Designing a minibinder against an HNH endonuclease

The surface of the HNH endonuclease covered by this binder includes an exposed strand near the N terminus and a glycine-rich loop bearing a glutamate and a tyrosine. The binder is a 92-residue miniprotein. All structures here are computed, and every binding outcome is a prediction from a modeled interface, not a measurement.

Target sequence: MGWSVGYDSNWKRDIGYGVPAYCDHPGCTAEIDRGLGYVCGGEPYGGEHGCGLYVCTEHSEYAGDKRDNVRLCKACRYGKHTYLATADHPDWIAHKLADESWQQWRDENPDEAAALHGAGARGGA

Starting binder sequence: MIINAILKGKDVRIRIEPEGNFVHAYAYVEEEVSDKILKNIMVKVILIVAKYMKPESKAEVRVFLKGVLKYIVNVRVEKDGGTRWLPRKIEN

The two are predicted to dock like this:
């Protein structure tokens, strides 16, 4: 897959190479991106075997023989229930609110853009 | 133009209709698939359509499953050839 930034309607957040993010493993604060190197299942939305969340290398595991050797989060690797998606990284929120390439999105989605202002100002939980 | 592809093991017919600086595209999946697999097919279709788009141009990609519109995707190709896509799921 080439360079691409898209919206993940399952987890309700942007994904793609260069979209900054926190690792989705519970309690992890590692900073990654939402590119293919970090996605559980090796492709957007998780493919055949993954959940489509994004985890750092410490929290991803090689699936081994029967899952096309893709990397999985620990929940998918060991058959546990899927984790929850983490909040967007503040740098991504700031980018989406300021960058010219997102202006049409802001014009068409004013309530969502206003909500991002609140999320960016508050930071974490 | 019409492109017939095999994506995620399924036959997908893709119609691409350029109209100036905007591209209309339609993808037809006639085999039953889960929504997850359909979304993976959608991403692959977007990348195929992007190859027929000029830099800084836009597209709308409509994705049908067995005749029912499931997704509309707004696509933009950036100056460097990168793709941005924003899907909207159609609930009827």
């Amino acid at each position: 897959m080439g360079w691409s930034v898209g919206y993940d309607s399952n987890w309700k957040r942007d994904i793609g190479y260069g979209v900054p993010a926190y690792c989705d493993h519970p309690g992890c604060t590692a900073e990654i991106d939402r590119g293919l190197g970090y996605v559980c299942g090796g492709e957007p939305y998780g493919g055949e075997h993954g959940c489509g969340l994004y985890v750092c290398t410490e929290h991803s595991e090689y699936a081994g023989d029967k899952r096309d050797n893709v990397r999985l989060c620990k929940a998918c690797r060991y058959g546990k229930h899927t984790y929850l998606a983490t909040a967007d990284h503040p740098d991504w929120i700031a980018h989406k609110l300021a960058d010219e390439s997102w202006q049409q999105w802001r014009d068409e989605n004013p309530d969502e853009a206003a909500a991002l202002h609140g999320a960016g100002a508050r930071g974490g939980a | 133009m019409i492109i017939n592809a095999i994506l995620k093991g399924k036959d997908v017919r893709i119609r691409i209709e350029p109209e100036g600086n905007f591209v209309h595209a339609y993808a037809y999946v006639e085999e039953e698939v889960s929504d997850k697999i359909l979304k993976n097919i959608m991403v692959k279709v977007i990348l195929i359509v992007a190859k027929y788009m000029k830099p800084e141009s836009k597209a709308e990609v409509r994705v049908f499953l067995k005749g029912v519109l499931k997704y509309i995707v707004n696509v933009r190709v950036e100056k460097d050839g990168g793709t941005r896509w924003l899907p909207r799921k159609i609930e009827n």

At the outset, the binder's sixth strand pairs with the target strand, Thr83 making backbone hydrogen bonds to target Trp3 and Val5, and Trp85 to target Val5 and Tyr7. On the binder's first helix, Lys36 bonds to the backbone of target Gly47 and Gly50, while Lys39 and Val43 rest against target Tyr45. Binder Lys8 forms a salt bridge with target Glu43. Each design edits the best binder so far, called the reference, and is compared with it.

Design 1, Y28D+D35E+T83I, should leave affinity about the same in silico. Binder positions 28 and 35 make no steady target contact before or after. Ile83 keeps the strand pairing, which uses only backbone atoms, and adds contact with target Ser4, without net benefit. The starting binder remains the reference.

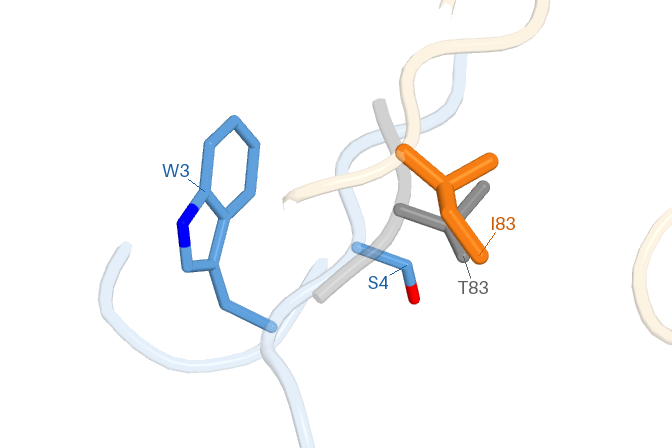
T83I is shown beside target Trp3 and Ser4, with the old side chain gray, the new one orange and target residues blue. The close-ups each come from a single predicted structure, whose polar contacts are dashed; the description keeps to bonds found in a majority of the models.

Design 2, K39I+G82Q, produces looser predicted binding than the reference. Beforehand, Lys39 lies against target Tyr45 and Gly82 grazes target Trp3. The edited binder cannot be placed reliably, so its contacts are unknown, and this comparison cannot divide the loss between the edits.

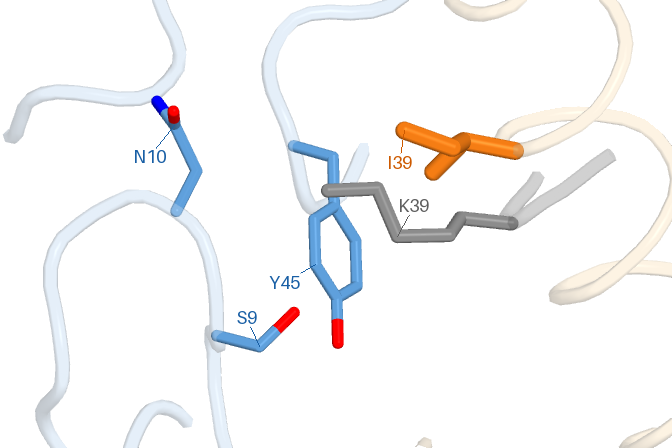
K39I is shown with target Ser9, Asn10 and Tyr45.

For design 3, carrying K39I alone, modeled association is about on par with the reference. Isoleucine meets target Tyr45 as lysine does, plausibly because both offer hydrocarbon to the ring. The loss in design 2 therefore seems to involve G82Q, alone or in combination with K39I. The reference is unchanged.

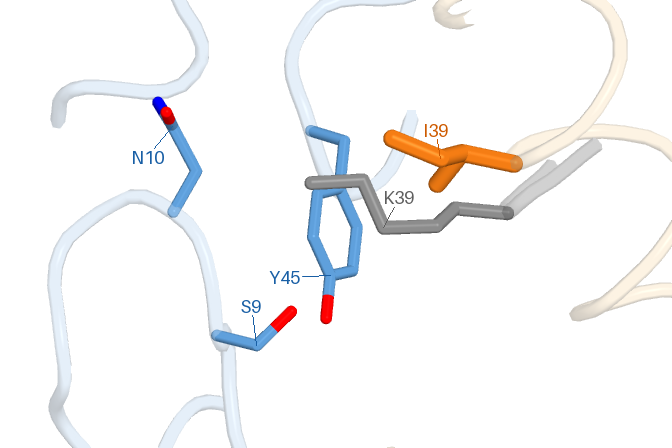
The single edit K39I appears near target Ser9, Asn10 and Tyr45.

In design 4, the predicted effect of N40L+Y71L+R76H is to weaken binding. In the reference, Asn40 of the helix brushes target Glu43, Pro44 and Gly47. On the fifth strand, Arg76 just reaches target Ser101, and Tyr71 has no steady partner. No dependable pose emerges after editing. Leucine may be a poor neighbor for the loop's polar backbone, but its effect is not isolated.

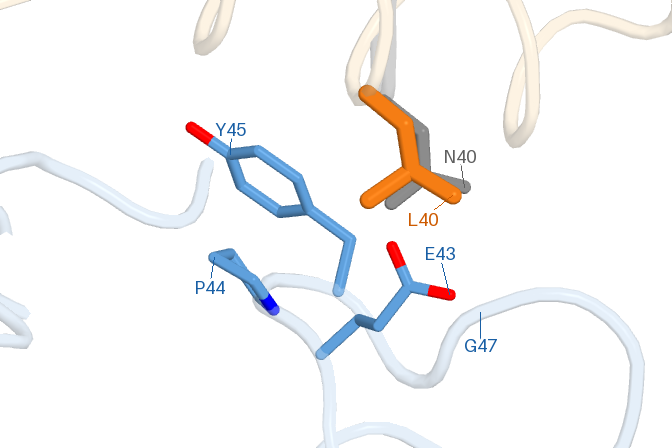
N40L is shown with target Glu43, Pro44, Tyr45 and Gly47.

If the binder undergoes K39R+W85M, as in design 5, its complex is expected to form less readily. Besides pairing with the strand, Trp85 hydrogen bonds to target Ser4 and covers Val5 and Gly6. The variant's placement is uncertain. Slender methionine may fail to replace that broad ring, although arginine could also disturb the contact of position 39 with target Tyr45.

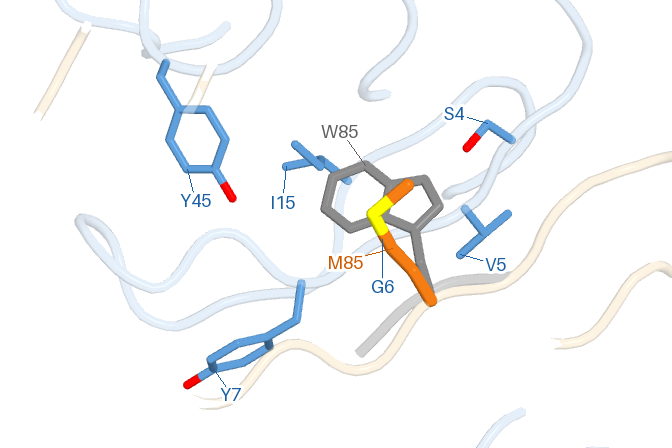
W85M, laid onto the earlier design's pose, is shown with target Ser4, Val5, Gly6 and Tyr7.

In silico, design 6, L47F+P87T, should lower affinity. Both positions lie at the margin of the interface, with Leu47 of the helix skimming target Met1, Gly2 and Ser4, and Pro87 of the sixth strand skimming target Tyr7 and Tyr45. The variant has no trustworthy pose, and these faint contacts do not explain the loss.

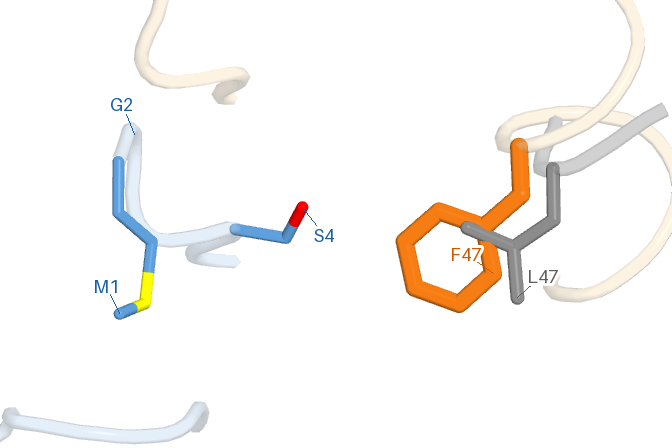
L47F appears beside target Met1, Gly2 and Ser4.

Design 7, K8L+N40D+G82Q, produces tighter predicted binding than the reference, which is still the starting binder. Leu8, in a binder loop, gives up the salt bridge to target Glu43 but stays against that residue, and binder Lys44 takes over the bridge. Asp40 settles against target Glu43 and Tyr45 and hydrogen bonds to the backbone of Tyr45 and Gly47. Gln82 only grazes target Ser4. Along the helix, Lys36 gains contact with target Tyr45, and Ile37 with target Gly47.

Glycine-rich loops often expose backbone NH groups that suit a carboxylate, and such bonding may outweigh the repulsion between Asp40 and target Glu43. No single edit can be credited here, and all three pass into the new reference.

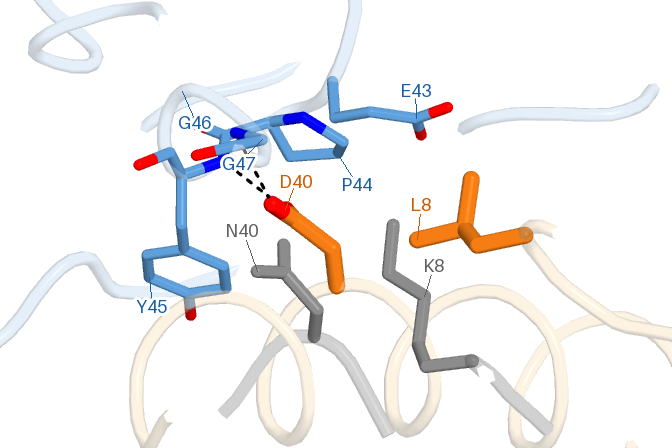
N40D and K8L are shown with the target loop from Glu43 to Gly47.

For design 8, carrying K39R+D40Q+W85M, computed association is strongly disfavored relative to the reference. The edits simultaneously replace Lys39 at target Tyr45, Asp40 at the loop backbone, and Trp85 over target Val5 and Gly6. Without a reliable model of the new complex, any of them could be responsible.

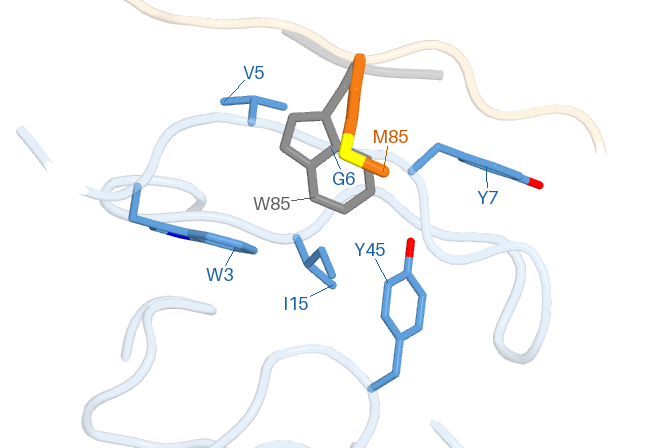
W85M is superimposed on the earlier design's pose, near target Val5, Gly6, Tyr7 and Ile15.

In design 9, what K39E does to predicted binding is weaken it greatly. Lys39 leans on target Tyr45, whereas the glutamate variant finds no well-defined pose. Glutamate offers less hydrocarbon to the ring and brings another negative charge toward an acidic loop, and either property may account for the loss.

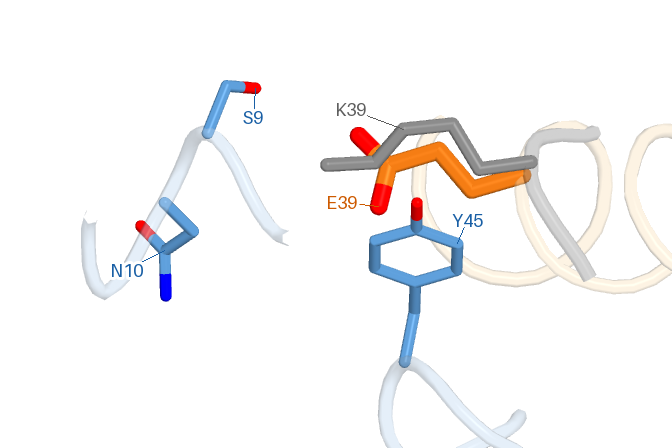
K39E, laid onto the earlier design's pose, appears with target Ser9, Asn10 and Tyr45.

With D40Q alone, in design 10, the complex is expected to form far less readily. The variant cannot be positioned with confidence. Glutamine is longer than aspartate and neutral, so it probably cannot reproduce the bonds to the backbone of target Tyr45 and Gly47. Removing the like charge beside target Glu43 evidently does not compensate. This edit suffices for a large loss without the others in design 8.

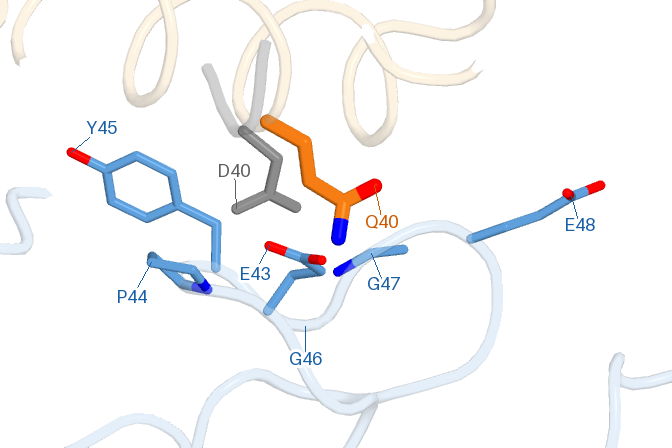
D40Q is shown with the target loop from Glu43 to Glu48.

In silico, design 11, E78G, should raise affinity. Glu78, on the fifth strand, scarcely reaches target Ser101, and glycine has no steady contact there. Elsewhere, binder Pro87 closes against target Tyr7. One possible reason for the gain is that a negative charge is unwelcome near target Glu100, though the contacts do not establish this. E78G joins the reference.

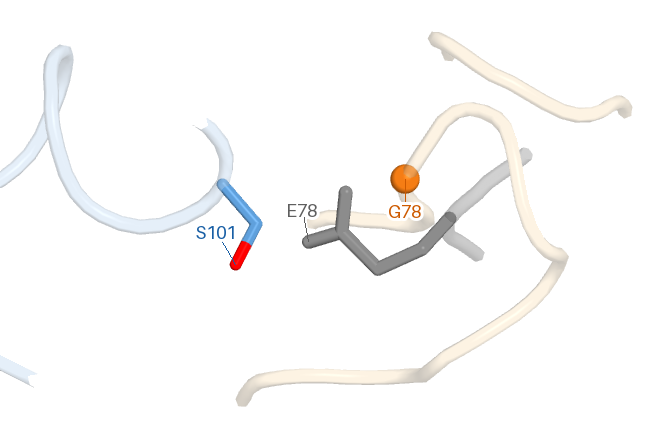
E78G appears opposite target Ser101.

Design 12, N4E+D40N+Q82G, produces much looser predicted binding than the reference. Before editing, Asn4 on the first strand has no steady target contact, Asp40 holds the target loop, and Gln82 now rests on target Trp3. Afterward no pose is convincing. Asparagine is close to aspartate in size, so the result fits a need for charge at position 40, but the other edits may contribute.

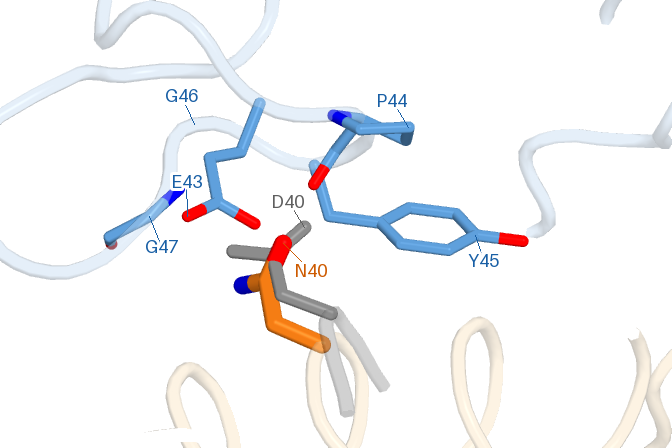
D40N is shown with target Glu43, Pro44, Tyr45, Gly46 and Gly47.

For design 13, which applies K39I to the current reference, modeled association is strongly disfavored. Lys39 still lies against target Tyr45, but this time the isoleucine variant cannot be placed reliably. The same edit is neutral in design 3, so tolerance depends on the surrounding sequence. Perhaps a helix more closely engaged with the loop has less room for a branched side chain.

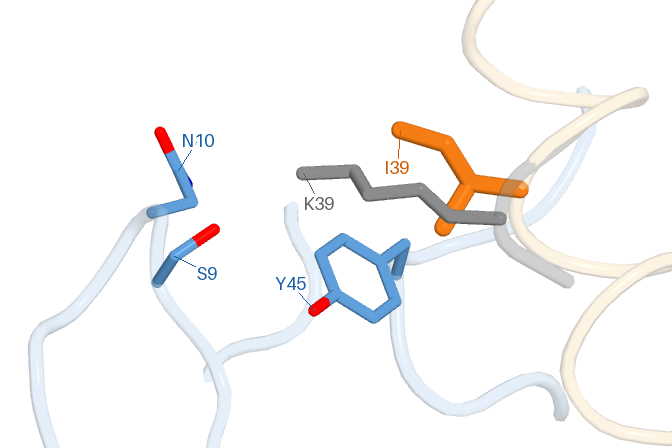
K39I is drawn alongside target Ser9, Asn10 and Tyr45.

In design 14, the predicted effect of N74D+G78M is to strengthen binding greatly. Both edits lie on the fifth strand. Position 74 makes no steady target contact in either form, while Met78 reaches across to lie against target Ser101. Binder Lys36 gains contact with target Gly46, and Trp85 with target Tyr7, although binder Lys79 loses a salt bridge to target Glu100. Methionine plausibly fills space that glycine leaves empty without restoring glutamate's charge, but N74D may also matter. Both edits enter the reference.

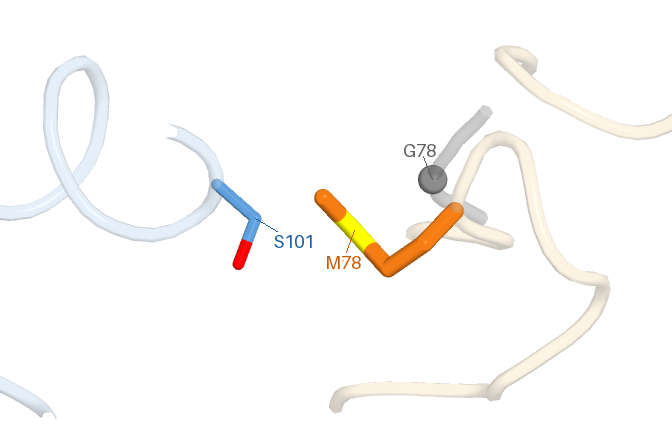
G78M is shown with target Ser101.

If the binder undergoes Q82K+T83I, as in design 15, its complex is expected to form far less readily. Lys82 still meets target Trp3, and Ile83 retains both the strand pairing and the contact with target Ser4. The visible loss is next door, where binder Arg84 no longer hydrogen bonds to or rests on target Ser101. Since T83I appears in the neutral design 1, repulsion between Lys82 and Arg84 is a reasonable guess, though neither edit is tested alone.

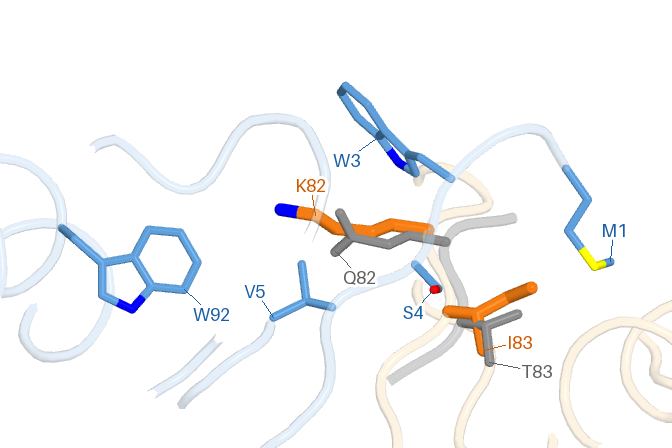
T83I and Q82K appear with target Met1, Trp3, Ser4, Val5 and Trp92.

In silico, design 16, Q82G+W85F+P87S, should lower affinity sharply. In the reference, Gln82 touches target Trp3, Trp85 covers target Gly6, Tyr7 and Ile15, and Pro87 meets target Tyr7. Each edit shrinks a side chain on the sixth strand, which probably reduces the surface buried, although the new pose is too uncertain to confirm it.

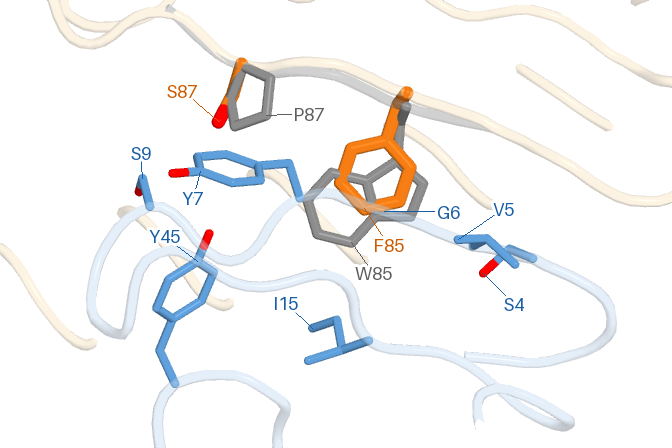
W85F and P87S, laid onto the earlier design's pose, are shown with target Gly6, Tyr7, Ile15 and Tyr45.

The best binder overall is design 14. It differs from the start by K8L+N40D+N74D+E78M+G82Q and is predicted to bind far better, with a confidently modeled interface.

Final binder sequence: MIINAILLGKDVRIRIEPEGNFVHAYAYVEEEVSDKILKDIMVKVILIVAKYMKPESKAEVRVFLKGVLKYIVDVRVMKDGQTRWLPRKIEN

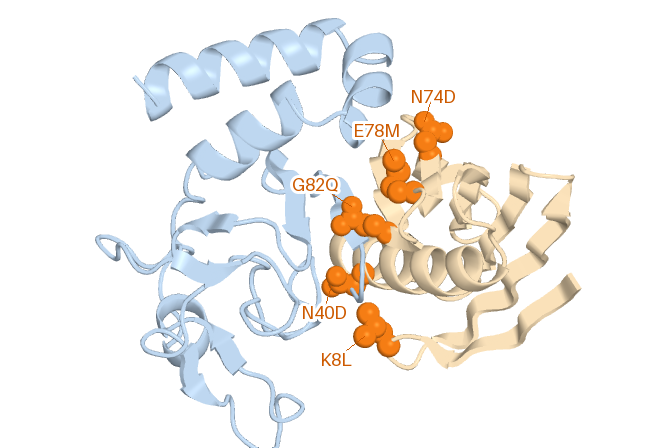
The final complex is shown with the target pale blue, the binder pale orange and side chains that differ from the start as orange spheres.

The predictions favor a binder that engages the target's loop, its exposed strand and the helical patch around Ser101. At the loop, they favor a short carboxylate at binder position 40, bonded to the backbone of target Tyr45 and Gly47, and lysine at position 39 against the Tyr45 ring. Binder Lys36 adds backbone bonds, Lys44 pairs with target Glu43, and Leu8, Ile37 and Val43 supply nonpolar contact. Along the strand, they favor backbone pairing through Thr83 and Trp85, with the large ring retained at 85, Gln82 on target Trp3, and Leu86 and Pro87 on target Tyr7. At the helical patch, they favor an uncharged residue such as methionine at binder position 78, with Arg84 bonded to target Ser101 and Arg76 to target Gln104 and Glu108.

The clearest things to avoid, according to the predictions, are glutamine at binder position 40, glutamate at 39 and, in the improved binder, isoleucine at 39. Smaller side chains at 82, 85 and 87, and lysine at 82, also appear unfavorable, though that evidence comes only from combined edits.